# A nanobody against a Lentzea helix-turn-helix protein, residue by residue

A leucine on one of the target's helices lies at the heart of this binding site, with more leucines and a glutamate beside it. Nearby are a glycine-rich loop carrying an aspartate and a helical stretch bearing arginines. The target is a helix-turn-helix domain-containing protein from Lentzea, possibly just one domain of it, and the binder is a nanobody (VHH).

Target sequence: MSTGGRNQLGTDLDELRLLAGLSYRELARRTGCARSTLHDALTGRRFPRLDTVLAIARACGGDITRWRLRWVAACRRSGAAHGRDDVDQTQLTGVV

Starting nanobody: EVQLVESGGGLVQAGGSLRLSCAASGRSDSKIAVGWFRQAPGKERTFVARINWENGNTYYADSVKGRFTISRDNAKNTVYLQMNSLKPEDTAIYYCAALVMRNSDSGEQYWGQGTQVTVSS

Computed backbone of the complex, before any changes:
């Protein structure tokens, strides 16, 4: 199966950004995220933290409740496939 | 609650033209933006063009600038993609997408079913 299948969550979020008409610079300004963080999240290279996804979705006018649900579903799929230790740390730092 | 229906795809020779239409129905009176994406066989879906609904500002992928024009007809709730000087690399399924405001704080993305464009050399 394709290993070029980057996590779909990030690429879906980038489609939202493009439809909303935001450059990476404008997105960084609106979210307060470093450009490198945005790039990693939106290219799908690494599974993004929940707070990053929600910040991007909010800046783009997306539905943060739906993006939270999408993140959870993607996290379960990633954890089942890869056994992610980062998931636990991310959830502990981002979920209260 | 919002439905997008694409039409106008088909087979055309290189150098030819096609116009795609994306008709929106349902609760679509608070559109933020409408755009086009395309997916070639075996490739990831990529951005083509978008139009801001309120101010009409457009943005195009570099690969289509000067050849494609996105426009809207507010009365018909329809967006068009005029594709001129078509090349074989434009062959793809073209999807319409809309970002629609549900309330002042959030929007939803909606996608059409896609329409096939095939450009033969």
């Amino acid at each position: 199966m394709s290993t070029g299948g980057r996590n779909q969550l990030g690429t879906d979020l980038d489609e939202l950004r493009l439809l909303a008409g935001l450059s990476y610079r404008e997105l960084a300004r609106r979210t307060g995220c470093a450009r490198s963080t945005l790039h990693d999240a939106l290219t799908g290279r690494r599974f993004p933290r929940l707070d990053t996804v929600l910040a991007i979705a909010r800046a783009c006018g997306g539905d943060i409740t739906r993006w939270r649900l999408r993140w959870v579903a993607a996290c379960r799929r990633s954890g089942a496939a890869h056994g992610r230790d980062d998931v636990d740390q991310t959830q502990l730092t981002g979920v209260v | 609650e919002v439905q997008l229906v694409e039409s106008g795809g088909g087979l055309v020779q290189a150098g030819g033209s096609l116009r795609l239409s994306c008709a929106a129905s349902g609760r679509s009176d608070s559109k933020i933006a409408v755009g086009w994406f395309r997916q070639a066989p075996g490739k990831e879906r990529t951005f083509v063009a978008r139009i801001n609904w309120e101010n009409g500002n457009t943005y195009y992928a570099d690969s289509v600038k000067g050849r494609f024009t996105i426009s809207r007809d507010n009365a018909k709730n329809t967006v068009y993609l005029q594709m001129n000087s078509l090349k074989p690399e434009d062959t793809a399924i073209y999807y319409c997408a809309a970002l629609v405001m549900r309330n002042s704080d959030s929007g939803e993305q909606y996608w059409g079913q896609g329409t096939q464009v095939t450009v033969s050399s």

Every structure and outcome here is computed, and none has been measured in an experiment. Residues are numbered sequentially along each chain, without an antibody numbering scheme.

In the starting model, the nanobody's Arg50, in its CDR2 loop, and Ala97, Leu99 and Gln109, in CDR3, gather around that leucine, target Leu19. From the nanobody framework, Phe37, Arg45 and Trp111 meet target Glu15, while Phe47 rests against target Leu18. CDR3 also reaches target Gly61, Asp63 and Arg66. This design is the current lead as the variants begin.

## The surface around target Leu19

Ala97Tyr brings a large predicted loss. The methyl group of this CDR3 alanine lies against target Leu19, and with tyrosine in its place the nanobody has no reliable modelled position. The likely reason is that an aromatic ring needs space that the target's leucine already occupies.

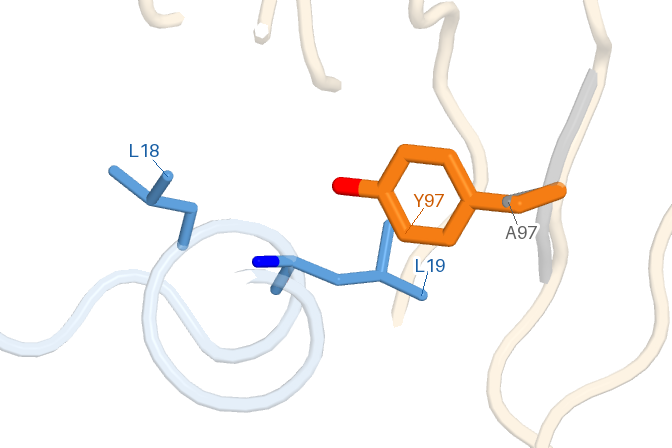
Ala97Tyr laid onto the earlier pose near target Leu18 and Leu19, with the old side chain in gray, the new one in orange and target residues in blue. Here and below, any dashes link polar atoms that lie close in one sampled model; the discussion ignores those that don't recur across predictions.

Arg50Tyr is predicted to be severely damaging. In CDR2, Arg50 lies along target Leu19 and Gly21, a reminder that arginine offers a long packing surface as well as a charge. The variant yields no trustworthy complex, perhaps because a rigid ring cannot follow the same path.

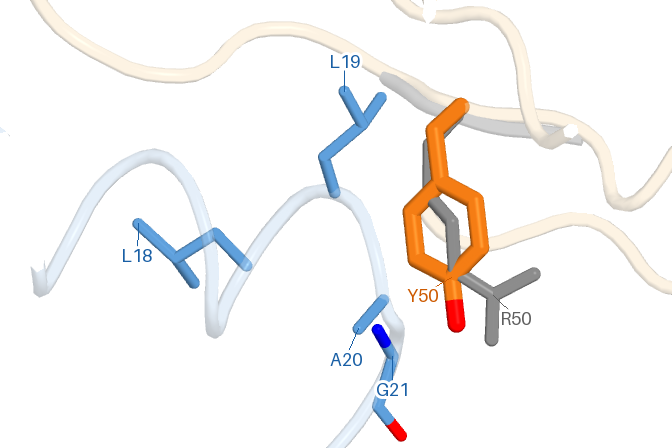
Arg50Tyr overlaid on the earlier pose, beside target Leu18 through Gly21.

With Gly35Arg, the predicted loss is large. This CDR1 glycine only grazes target Leu19, and the arginine variant cannot be placed with confidence. A faint contact can look like room to grow, but having no side chain here may be what lets the helix approach.

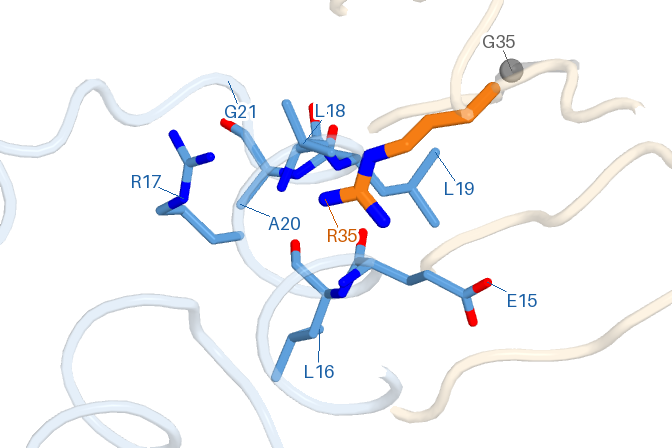
Gly35Arg superimposed on the earlier pose, with target Glu15 through Gly21.

Ala33Val also gives a large predicted loss. Ala33, another CDR1 residue, lightly brushes target Leu19, whereas valine leaves the arrangement of the complex uncertain. Valine adds little volume, but it branches right next to the backbone, which may be too much in this spot.

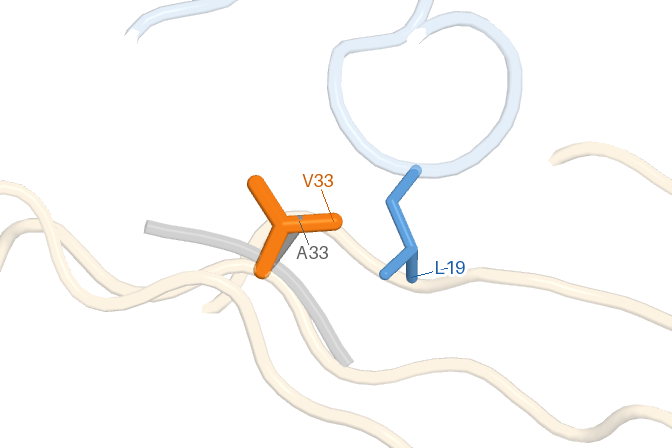
Ala33Val next to target Leu19.

Gly35Gln is predicted to be highly damaging. Glycine's marginal contact with target Leu19 gives way to a model with no dependable docking. Since neutral glutamine fares much as arginine does, bulk is a more plausible culprit than positive charge.

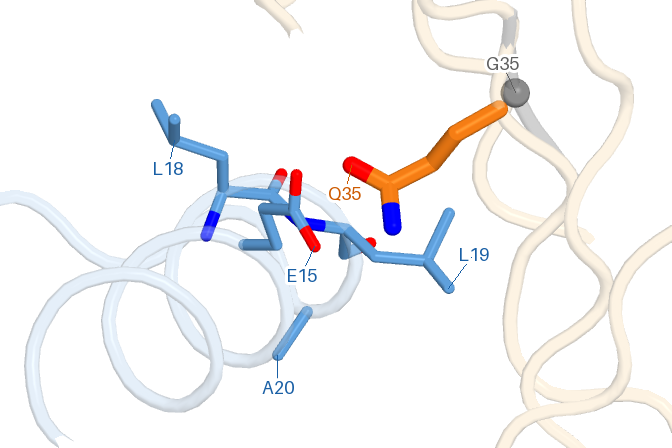
Gly35Gln laid onto the earlier pose, near target Glu15, Leu18, Leu19 and Ala20.

## CDR3 along the target's loop and helix

A large predicted loss follows Gly107Lys. The backbone of this CDR3 glycine forms hydrogen bonds with the backbone of target Gly61 and Asp63, and with lysine no convincing complex emerges. Lysine has the same backbone bonding groups, so the pairing probably depends on a conformation or a close approach that glycine allows.

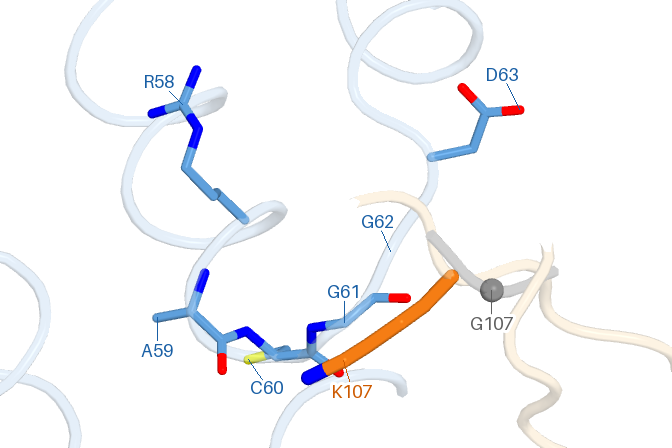
Gly107Lys overlaid on the earlier pose, alongside target Arg58 through Asp63.

Leu99Met is predicted to be strongly damaging. The nanobody's Leu99 nestles against target Leu16, Leu19 and Ala20. Methionine merely skims target Leu16, Cys60 and Gly61, and the nanobody shifts position. Both side chains are hydrophobic and similar in size, which suggests that leucine's branched shape matters.

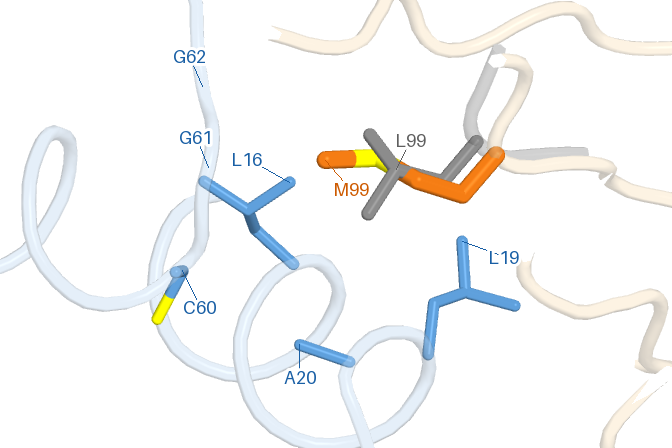
Leu99Met among target Leu16, Leu19, Ala20 and Cys60 through Gly62.

Gln109Met brings a predicted gain. The CDR3 glutamine sits against target Leu16 and Leu19, and methionine keeps these contacts while adding target Glu15. A flexible nonpolar chain plausibly suits the leucines, and the carbon stem of the glutamate, better than a polar amide does. This variant becomes the current lead.

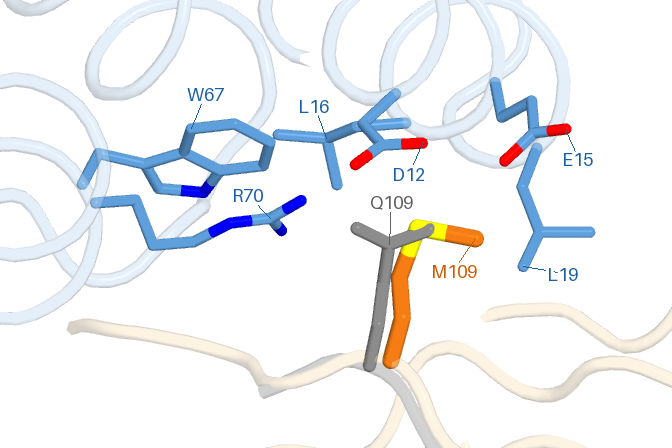
Gln109Met with target Glu15, Leu16, Leu19 and neighboring residues.

Met109Arg produces a large predicted loss against that lead. Arginine retains contact with target Leu19, forms a salt bridge with target Glu15 and hydrogen-bonds to the backbone of target Asp12. However, it gives up packing against target Leu16 and puts a positive charge near target Arg70, while the nanobody's Ser106 loses its contact with target Asp63. The new polar bonds apparently cannot repay those costs, and Met109 stays.

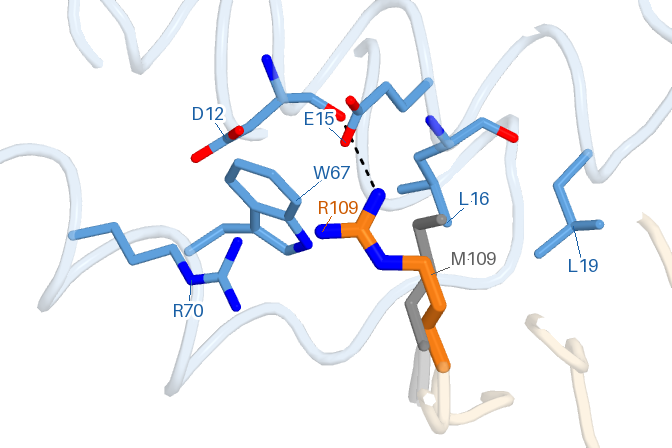
Met109Arg with target Asp12, Glu15, Leu16, Leu19, Trp67 and Arg70.

## CDR2 at the end of the helix

Arg50Phe is predicted to be very damaging. In the current lead, the nanobody's Arg50 leans on target Leu19, but the phenylalanine variant finds no well-defined placement. Phenylalanine is tyrosine without the hydroxyl, so their shared outcome points toward the ring itself or the loss of arginine's reach and charge.

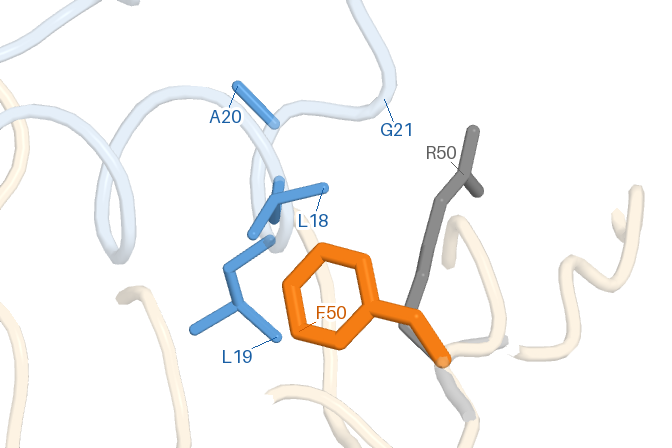
Arg50Phe superimposed on the earlier pose, beside target Leu18 through Gly21.

## CDR3 beside target Asp63 and Arg66

Arg102Ile is predicted to be advantageous. Although the nanobody's Arg102 forms a salt bridge with target Asp63 in the starting model, in the current lead it sits near the like charge of target Arg66. Isoleucine fits against both of these target residues, and the nanobody's Ser106 gains a hydrogen bond to Asp63. Relief of repulsion and added packing may both contribute. The current lead now carries Arg102Ile + Gln109Met.

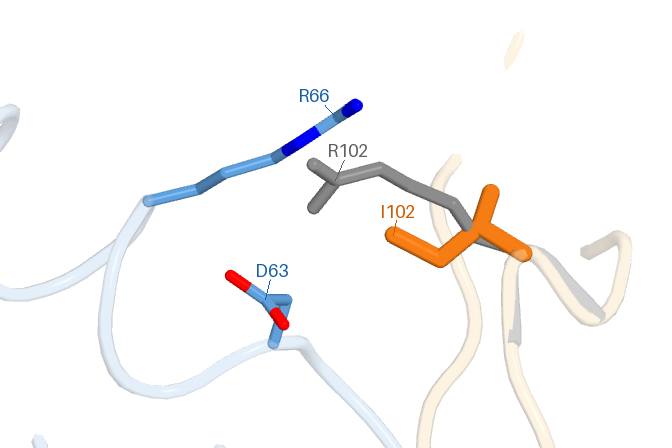
Arg102Ile beside target Asp63 and Arg66.

## The hydrophobic face of the helix

For Ala33Leu, the result is a large predicted loss. In the current lead, the nanobody's Ala33 rests directly against target Leu19. Leucine reaches both Leu19 and target Ala20, and framework Phe37 picks up target Leu18 and Leu19, but the nanobody's Leu99 loses its hold on Leu19 and Ala20. The larger residue seems to make its contacts at a neighbor's expense, consistent with the tight space that valine suggests.

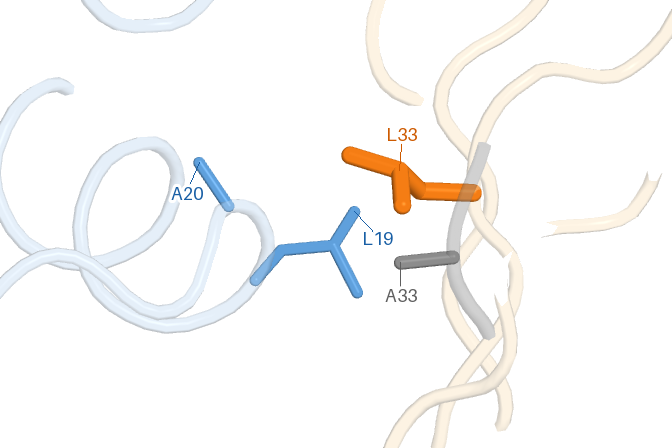
Ala33Leu with target Leu19 and Ala20.

Ala97Gln is predicted to be severely damaging. The nanobody's Ala97 now makes only glancing contact with target Leu19, yet glutamine leaves the model without a credible binding orientation. As with tyrosine, crowding is the simplest inference, and burying an amide beside a leucine could add to the cost.

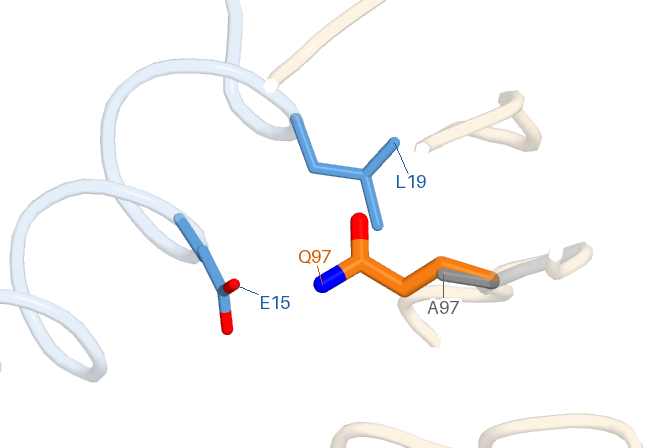
Ala97Gln laid onto the earlier pose, near target Glu15 and Leu19.

Met109Asn leads to a large predicted loss. Where methionine fits closely against target Glu15, Leu16 and Leu19, asparagine hardly reaches them. Packing around Leu19 also rearranges, with the nanobody's Phe37 and Ala97 gaining contact and its Ala33 losing it. Taken with glutamine and arginine, this suggests that position 109 benefits from both length and nonpolar character.

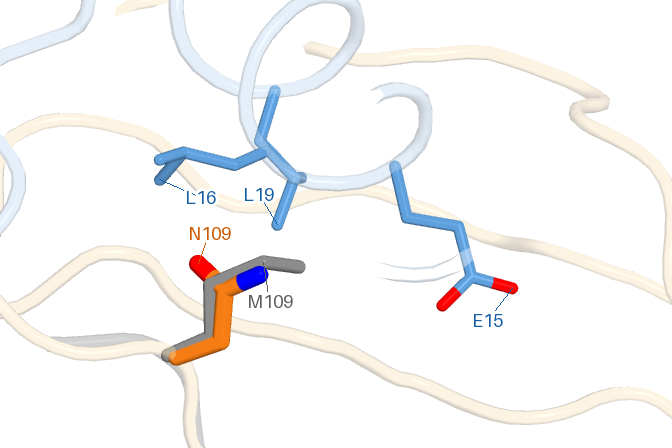
Met109Asn facing target Glu15, Leu16 and Leu19.

Leu99Trp is predicted to be highly damaging. Tryptophan keeps target Leu16 and Leu19 but trades target Ala20 for Gly61 and Gly62. Further along CDR3, Ile102 loses its packing against target Asp63, and Ser106 loses its hydrogen bond to the same residue. The big ring may disturb how CDR3 meets the target loop and, like methionine, it does not reproduce leucine's fit.

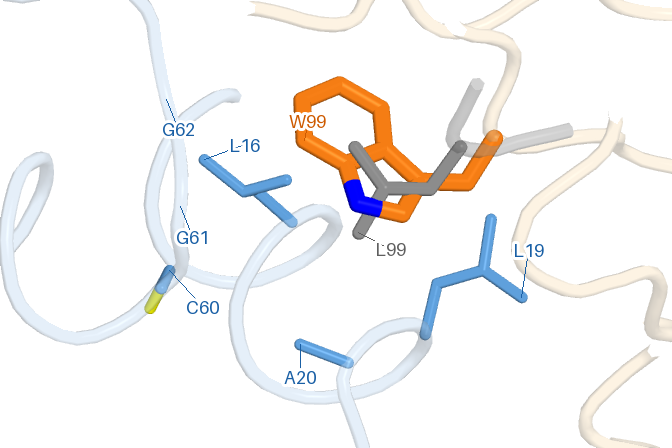
Leu99Trp among target Leu16, Leu19, Ala20 and Cys60 through Gly62.

## The target's Arg66 and Arg70

Glu108Thr gives a predicted loss. This CDR3 glutamate lies against target Arg66 and forms salt bridges with it and with target Arg70. Threonine, shorter and uncharged, only brushes target Asp63 and Arg66. The nanobody also loses Ile102's packing against Arg66 and Ser106's hydrogen bond to Asp63, so the charge pairing probably helps to position the surrounding loop.

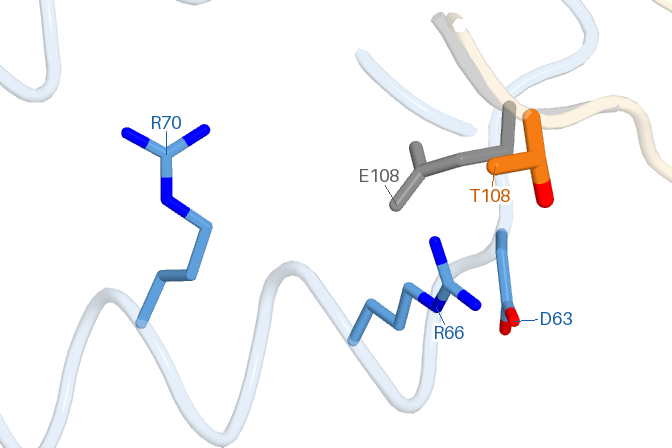
Glu108Thr with target Asp63, Arg66 and Arg70.

## CDR1 facing target Leu19

Gly35Asp is predicted to be strongly damaging. The nanobody's glycine is still just within reach of target Leu19, and aspartate leaves the docking unresolved. Positive, neutral and negative replacements all fare badly here, which fits a lack of room, although there are no reliable new contacts to confirm it.

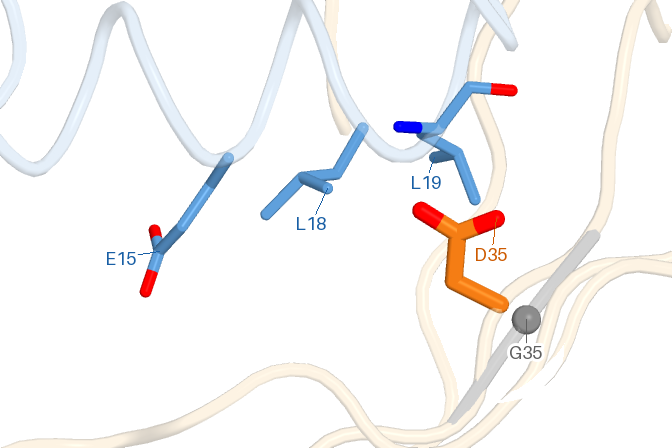
Gly35Asp overlaid on the earlier pose, near target Glu15, Leu18 and Leu19.

## The interface as a whole

The best design overall is Arg102Ile + Gln109Met, a predicted gain over the starting nanobody with a confidently modelled interface.

Final sequence: EVQLVESGGGLVQAGGSLRLSCAASGRSDSKIAVGWFRQAPGKERTFVARINWENGNTYYADSVKGRFTISRDNAKNTVYLQMNSLKPEDTAIYYCAALVMINSDSGEMYWGQGTQVTVSS

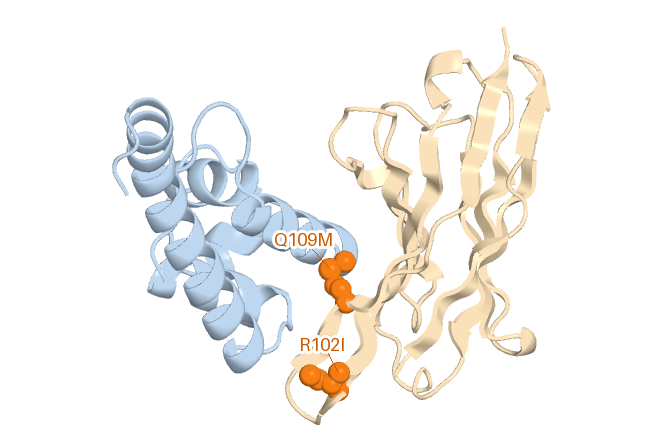
The whole final complex, with the target in pale blue, the nanobody in pale orange and the side chains changed by Arg102Ile + Gln109Met as orange spheres.

The predictions favor a binder that closely surrounds target Leu19 and covers neighboring Leu16. On the nanobody, that means leucine at 99, a long nonpolar side chain such as methionine at 109, and arginine at 50, with Ala33, Gly35 and Ala97 kept small. Framework Phe37, Arg45 and Trp111 around target Glu15, and Phe47 against target Leu18, persist in the final model, though no variant tests them.

Toward the target's loop and arginines, the predictions favor a binder with glycine at 107 for backbone pairing, glutamate at 108 for salt bridges, and isoleucine over arginine at 102, with Ser106 hydrogen-bonding to target Asp63. The binder changes they disfavor are added bulk at 33, 35, 97 or 107, aromatic rings at 50, methionine or tryptophan at 99, a short polar residue at 108 or 109, and positive charge close to target Arg66 or Arg70.